Side-chain edits in a minibinder against a Clostridia nucleotide kinase

The surface this binder covered, on a nucleotide kinase from a Clostridia bacterium, consisted of a strand with exposed backbone, the loops around it, and a hydrophobic patch between the N-terminus and the C-terminal helix, with charged residues along its edges.

Target sequence: MKNIFLTGNKQVGKSTLINRVLEDFPIIIHGFRTLPHYDQEMVTGFLMESLRPSITYRNKPYIGRQLEDGRWISVPRTFEEFGTGILLDCIESKPDLILMDELGFFETHAPLFQETVLKCLSSTLPVLGVIKAVSNPFLDTIRSRDDLLILSVDPQNRESRYPQLVQILQEVLA

Starting binder, 72 residues: GAEDLTDEELEARYKEVKELYLEVLARYQQLQFDPKVTEESPEYIAVKARLAEVEKEKTALWIEKIRRKAAQ

Computed backbone of the complex, before any changes:
Amino acid sequence: MKNIFLTGNKQVGKSTLINRVLEDFPIIIHGFRTLPHYDQEMVTGFLMESLRPSITYRNKPYIGRQLEDGRWISVPRTFEEFGTGILLDCIESKPDLILMDELGFFETHAPLFQETVLKCLSSTLPVLGVIKAVSNPFLDTIRSRDDLLILSVDPQNRESRYPQLVQILQEVLA
Amino acid sequence: GAEDLTDEELEARYKEVKELYLEVLARYQQLQFDPKVTEESPEYIAVKARLAEVEKEKTALWIEKIRRKAAQ
Repeated sequence: MKNIFLTGNKQVGKSTLINRVLEDFPIIIHGFRTLPHYDQEMVTGFLMESLRPSITYRNKPYIGRQLEDGRWISVPRTFEEFGTGILLDCIESKPDLILMDELGFFETHAPLFQETVLKCLSSTLPVLGVIKAVSNPFLDTIRSRDDLLILSVDPQNRESRYPQLVQILQEVLA
Repeated sequence: GAEDLTDEELEARYKEVKELYLEVLARYQQLQFDPKVTEESPEYIAVKARLAEVEKEKTALWIEKIRRKAAQ
């Protein structure tokens, strides 16, 4: 009963909301987040960033890249190697909270990462994350869990979610 | 409210509301990816309102389950 995920159609400020909420909690947070990669003010890819700086990756940690023809490709190896390493470290180091920002379709071909996500969700450690509004077997398995709360975020409810999420985290971390 | 339910009633209601939530969420997501659907589409507006209603009840039940587990 310690897993909370935000979901929504687009980048409606879910990561911004999470970052603002977490600033109110003086706790140890590990895990990963997704950062846009810019080329001349255009988003051309997404990178995985570890919240624990000592956990590093040998390659530039792309999880998705835009090709010149506009198509997007995933980079499952980054999830399988870097993402898995981050989450296994969470299980060992036992932070106060695990951040998973974001679970989407890029990790479809990363089975060890998927297994490790499920292991974290089944642990005693609280998880806060973002789950993309996409239907696939992995994400559907997560959404169906009894120990998980999903909150939708859209432009109409975004401001009210801040105090609500603070209250929910106070209950989970207590 | 949720705090007035017995443990058995709370568990049964939570499972019921969770199933409803997942059904409504799936419809909401389908509409988000339909290119004929806009923010002004009546069914999209209705589904968002329904999702908000079910989320409110699901969240209240979920919090009560946490509080009871913490009291054990």

The binder laid two helices across this surface. All structures and effects on binding were computed, and none was tested experimentally. Each variant was made from the best design so far, called the baseline, and compared with it.

1. Modelling placed binder Trp62 to Gly below the baseline. On helix 2, the tryptophan had rested against target Met1, Ile4, Leu149 and Val172, whereas the variant had no reliable placement. Glycine probably left that hydrophobic patch uncovered and may also have loosened the helix.

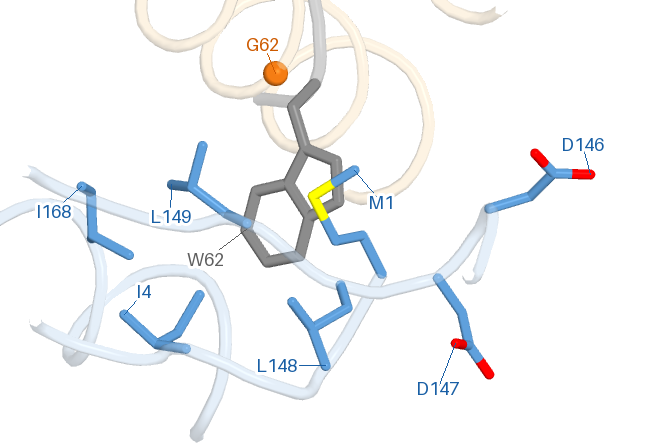
Binder Trp62 to Gly near target Met1, Ile4 and Leu149, with the old side chain gray, the new residue orange and target residues blue. Dashes in these pictures mark polar contacts in a single prediction; the text counts only contacts that most of the models share.

2. Changing binder Glu55 to Phe was predicted to hurt binding. This helix 2 glutamate had hydrogen-bonded to both the backbone and side chain of target Ser152 and formed a salt bridge with target Arg161. A phenyl ring can do neither, which may explain why no convincing complex emerged.

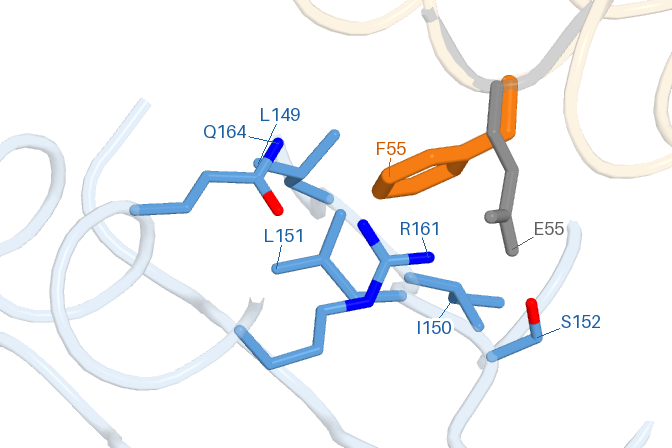
Binder Glu55 to Phe, overlaid on the earlier pose, near target Ser152 and Arg161.

3. With Leu25 to Val in helix 1, the binder was expected to bind less well. The leucine had only grazed target Thr7 and Arg143, so its contacts hardly explained the variant's uncertain placement. Valine's shorter reach and weaker preference for helices could both have mattered.

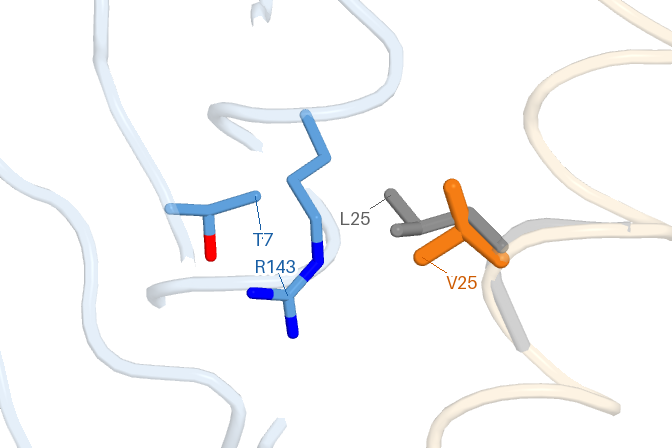
Binder Leu25 to Val, overlaid on the earlier pose, near target Thr7 and Arg143.

4. Predicted affinity after binder Ile66 to Leu rose greatly. On helix 2, isoleucine had just brushed target Met1, Glu171 and Val172, while leucine settled against all three. Moving the branch outward apparently improved the fit. Binder Trp62 also traded target Ile4 for Asp147, and binder Tyr21 and Ile63 each lost a contact. This variant became the baseline.

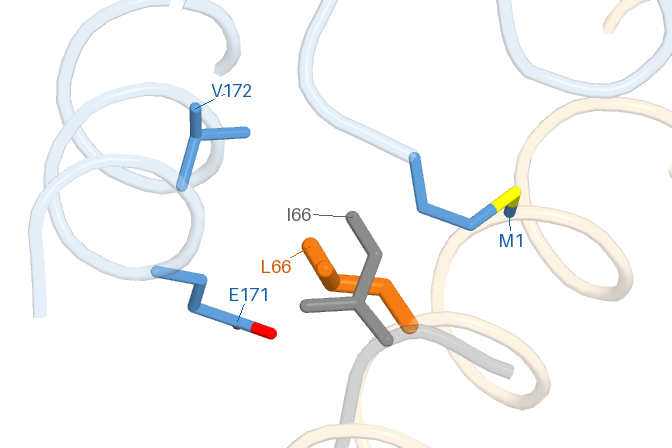
Binder Ile66 to Leu beside target Met1, Glu171 and Val172.

5. The calculations put binder Leu22 to Met behind the baseline. From helix 1, leucine had lain against target Arg143 and Ser144, but methionine kept only Arg143. Although binder Lys18 picked up packing against that serine, the more flexible methionine seemed a poorer fit to the target helix.

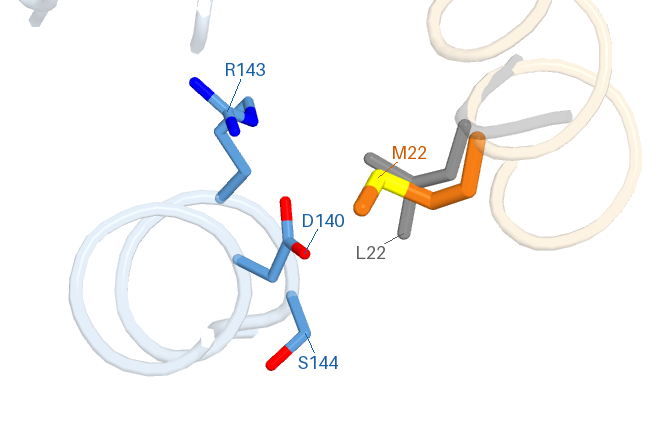
Binder Leu22 to Met beside target Asp140, Arg143 and Ser144.

6. The binder edit Arg67 to Ser hurt modelled binding badly. The helix 2 arginine had leaned on target Glu171 and paired with its charge, while serine made no lasting contact. Binder Lys18 also rearranged, losing its salt bridge to target Asp146, so the cost may have come from both sites.

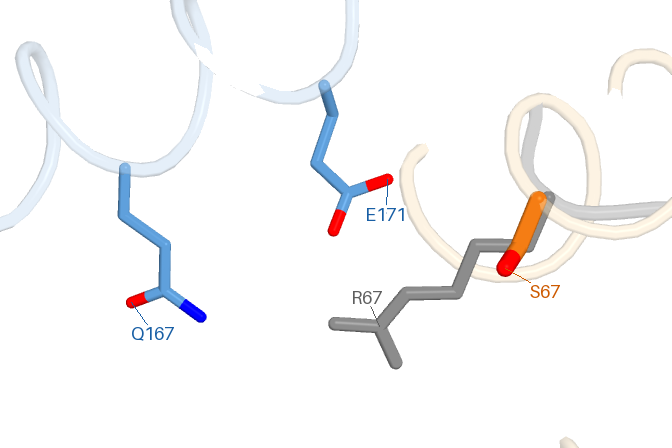
Binder Arg67 to Ser near target Gln167 and Glu171.

7. Carrying Arg67 to Lys, the binder was predicted to bind more weakly. Lysine kept the charge but lost the salt bridge to target Glu171, merely skimming target Gln167. Packing by binder Tyr21 and Gln29 also disappeared. Arginine's reach and broad guanidinium group apparently offered something that charge alone did not.

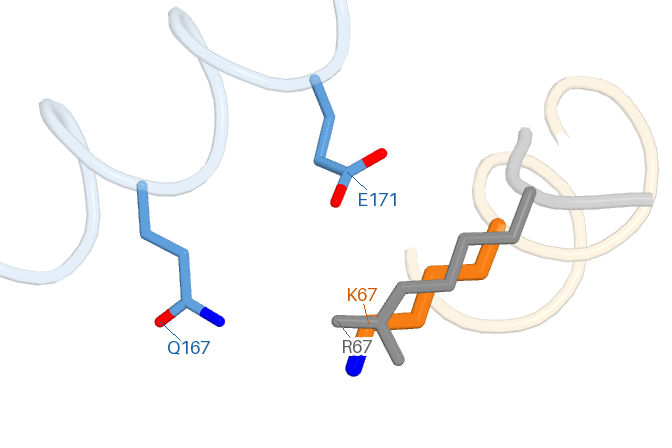
Binder Arg67 to Lys near target Gln167 and Glu171.

8. Computed affinity after binder Leu25 to Ile decreased. Isoleucine kept the faint contact with target Thr7 but not with Arg143, and binder Leu22 came off that arginine too. As with valine, branching next to the backbone may have suited this helical position poorly.

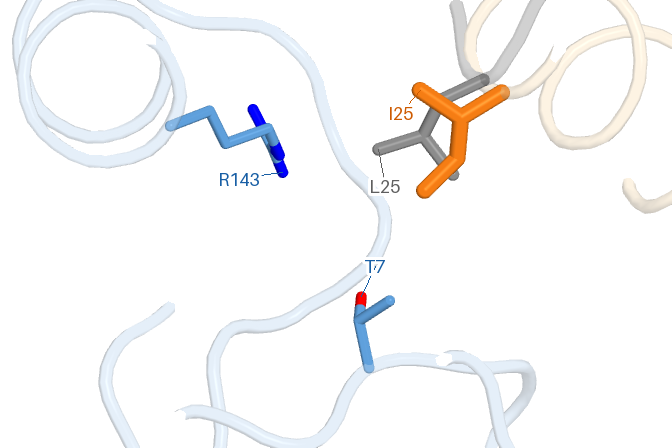
Binder Leu25 to Ile near target Thr7 and Arg143.

9. Modelling ranked binder Ala26 to Phe above the baseline. Alanine had made no consistent contact from helix 1, whereas the ring reached target Ser135 in a loop. Covering this extra surface presumably outweighed the lost packing between binder Leu22 and target Ser144. Phe26 was carried forward alongside Leu66.

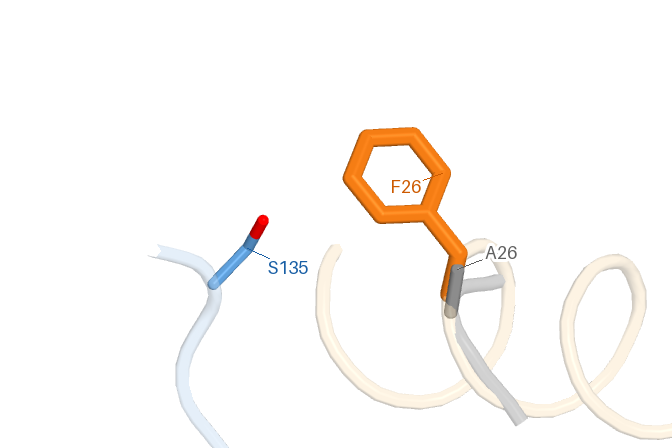
Binder Ala26 to Phe beside target Ser135.

10. Changing binder Phe26 to Trp was predicted to weaken binding severely. Packing against target Ser135 dwindled to a light touch, and binder Gln32 lost its hydrogen bond to target Asn9. The larger indole may have been unable to sit where the phenyl ring had.

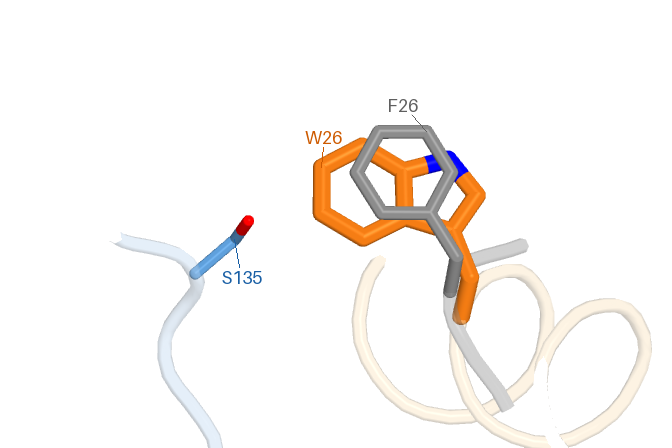
Binder Phe26 to Trp beside target Ser135.

11. With Leu25 to Lys, the binder was expected to bind far worse. In this baseline the leucine only brushed target Arg143, yet the variant could not be placed with confidence. A positive charge near that arginine was plausibly unfavorable, on top of losing leucine's shape.

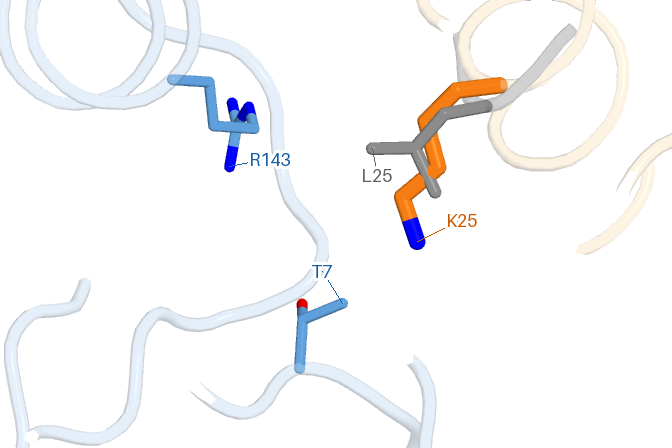
Binder Leu25 to Lys, overlaid on the earlier pose, near target Thr7 and Arg143.

12. Predicted affinity following binder Trp62 to Tyr fell sharply. Tryptophan had covered target Met1, Asp147, Leu148 and Leu149 and hydrogen-bonded to the backbone of target Asp146. Tyrosine, like glycine, gave no dependable binding arrangement, suggesting that the patch called for the full size and shape of an indole.

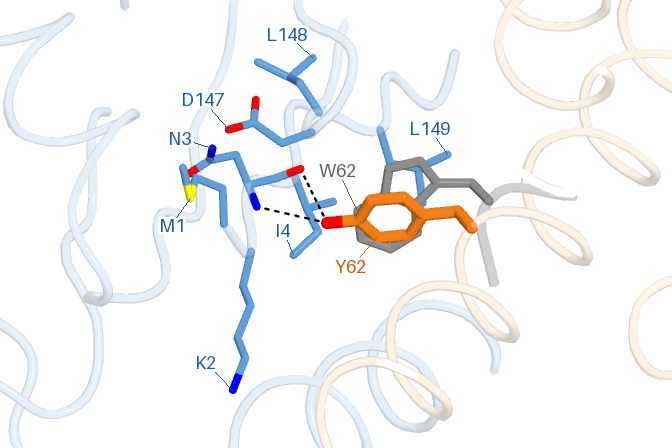
Binder Trp62 to Tyr among target Met1, Asp147, Leu148 and Leu149.

13. The calculations placed binder Gln32 to Tyr below the baseline. At this helix 1 position, a hydrogen bond to target Asn9 gave way to simple packing. Binder Leu25 gained contact with target Thr7, but an amide was probably the better partner for the polar loop.

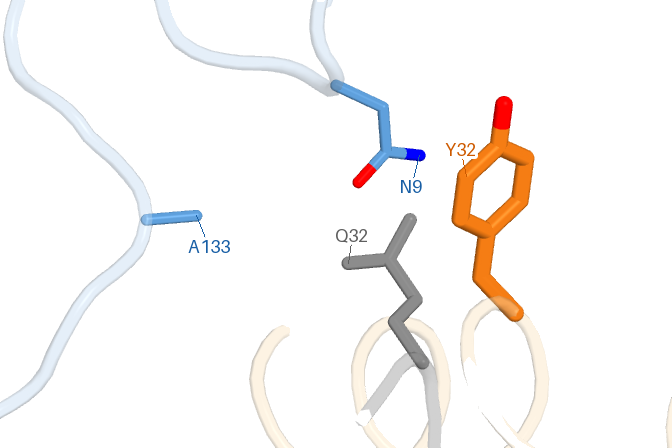
Binder Gln32 to Tyr near target Asn9 and Ala133.

14. The binder edit Ile63 to Asn did great harm to modelled binding. Isoleucine had packed from helix 2 against target Ile168, and the variant's position on the target was uncertain. A polar amide likely made a poor substitute in that hydrophobic pairing.

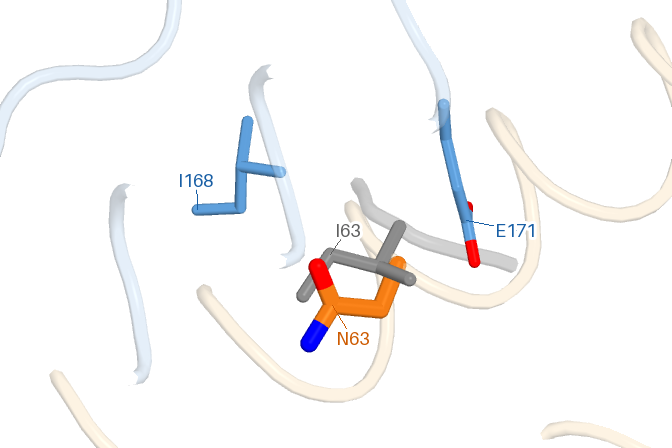
Binder Ile63 to Asn near target Ile168 and Glu171.

15. With Lys48 to Leu in helix 2, the binder was predicted to bind about as well as before. A hydrogen bond to target Gln156 became packing against target Asp154 and Gln156. Elsewhere, binder Tyr21 and Tyr28 gained hydrogen bonds while binder Gln32 and Trp62 lost theirs. The exchanges seemed to cancel, and the baseline kept lysine.

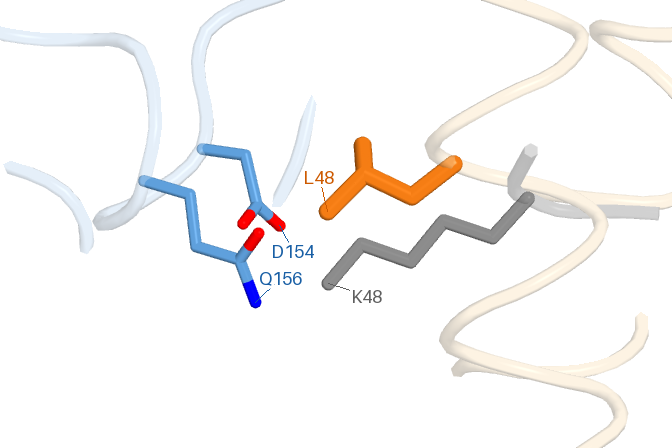
Binder Lys48 to Leu beside target Asp154 and Gln156.

16. Computed affinity after binder Lys58 to Gln increased. Both side chains hydrogen-bonded from helix 2 to the backbone of target Ile150, so the benefit may have been indirect. Binder Lys18 and Tyr21 gained bonds to the backbone of target Leu148 and Ile150, respectively, and binder Leu25 settled against target Thr7. Binder Glu55 lost some packing and Trp62 a hydrogen bond. Gln58 joined the baseline.

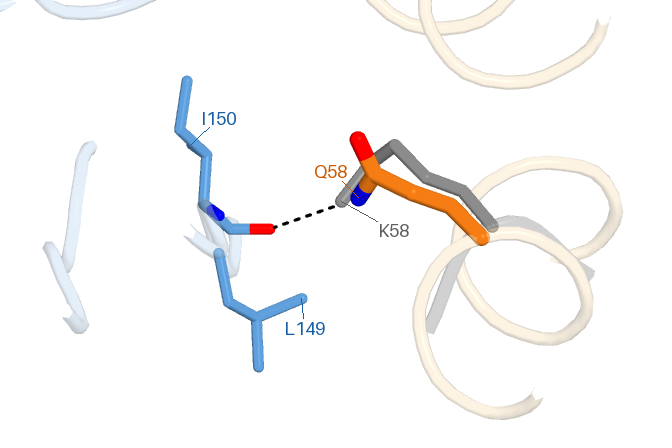
Binder Lys58 to Gln beside target Leu149 and Ile150.

17. Modelling put binder Phe33 to Met roughly level with the baseline. The helix 1 ring had only grazed target Ala133, and methionine made no persistent contact, so there was apparently little to lose. The edit was not kept.

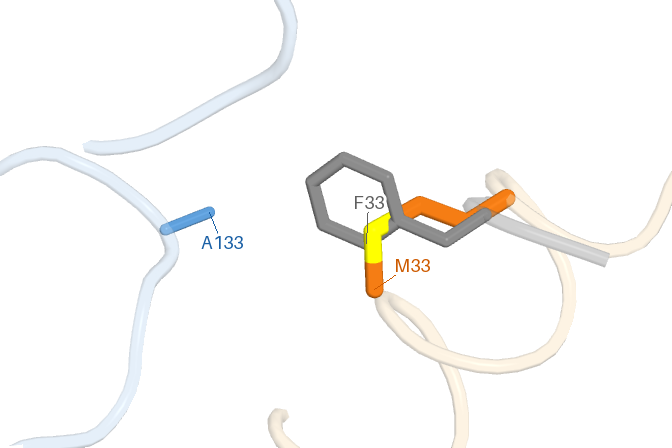
Binder Phe33 to Met near target Ala133.

The best design was variant 16, which combined Ile66 to Leu, Ala26 to Phe and Lys58 to Gln. It had a confidently modelled interface and was predicted to bind far better than the starting design.

Final sequence: GAEDLTDEELEARYKEVKELYLEVLFRYQQLQFDPKVTEESPEYIAVKARLAEVEKEQTALWIEKLRRKAAQ

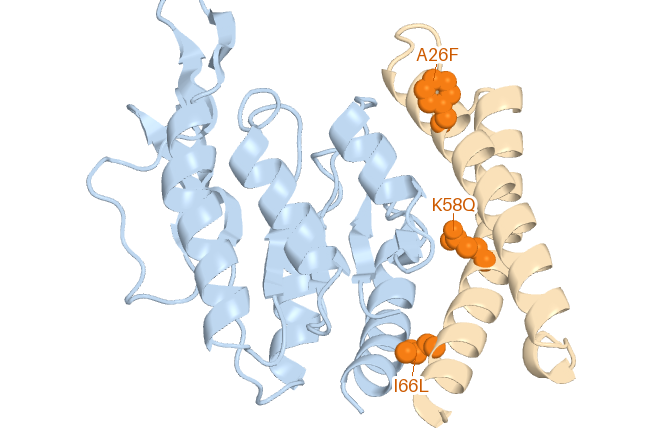
The final complex, with the target pale blue, the binder pale orange, and binder Phe26, Gln58 and Leu66 as orange spheres.

Against this target, the predictions favored a closely fitted hydrophobic group on binder helix 2: Trp62 over target Met1 and Leu149, Ile63 against target Ile168, and Leu66 against target Met1 and Val172. Salt bridges flanked it, from binder Glu55 to target Arg161 and from binder Arg67 to target Glu171. The target's exposed strand backbone suited hydrogen-bonding side chains, supplied by binder Lys18, Tyr21 and Gln58.

On binder helix 1, the predictions favored leucine at 22 and 25, glutamine at 32 and phenylalanine at 26, although that ring's contact with target Ser135 was not evident in the final model. Binder positions 33 and 48 each tolerated the one replacement tried. The models argued against shrinking Trp62, making Ile63 polar, giving up either salt bridge, enlarging Phe26, or putting a β-branched or positive side chain at 25.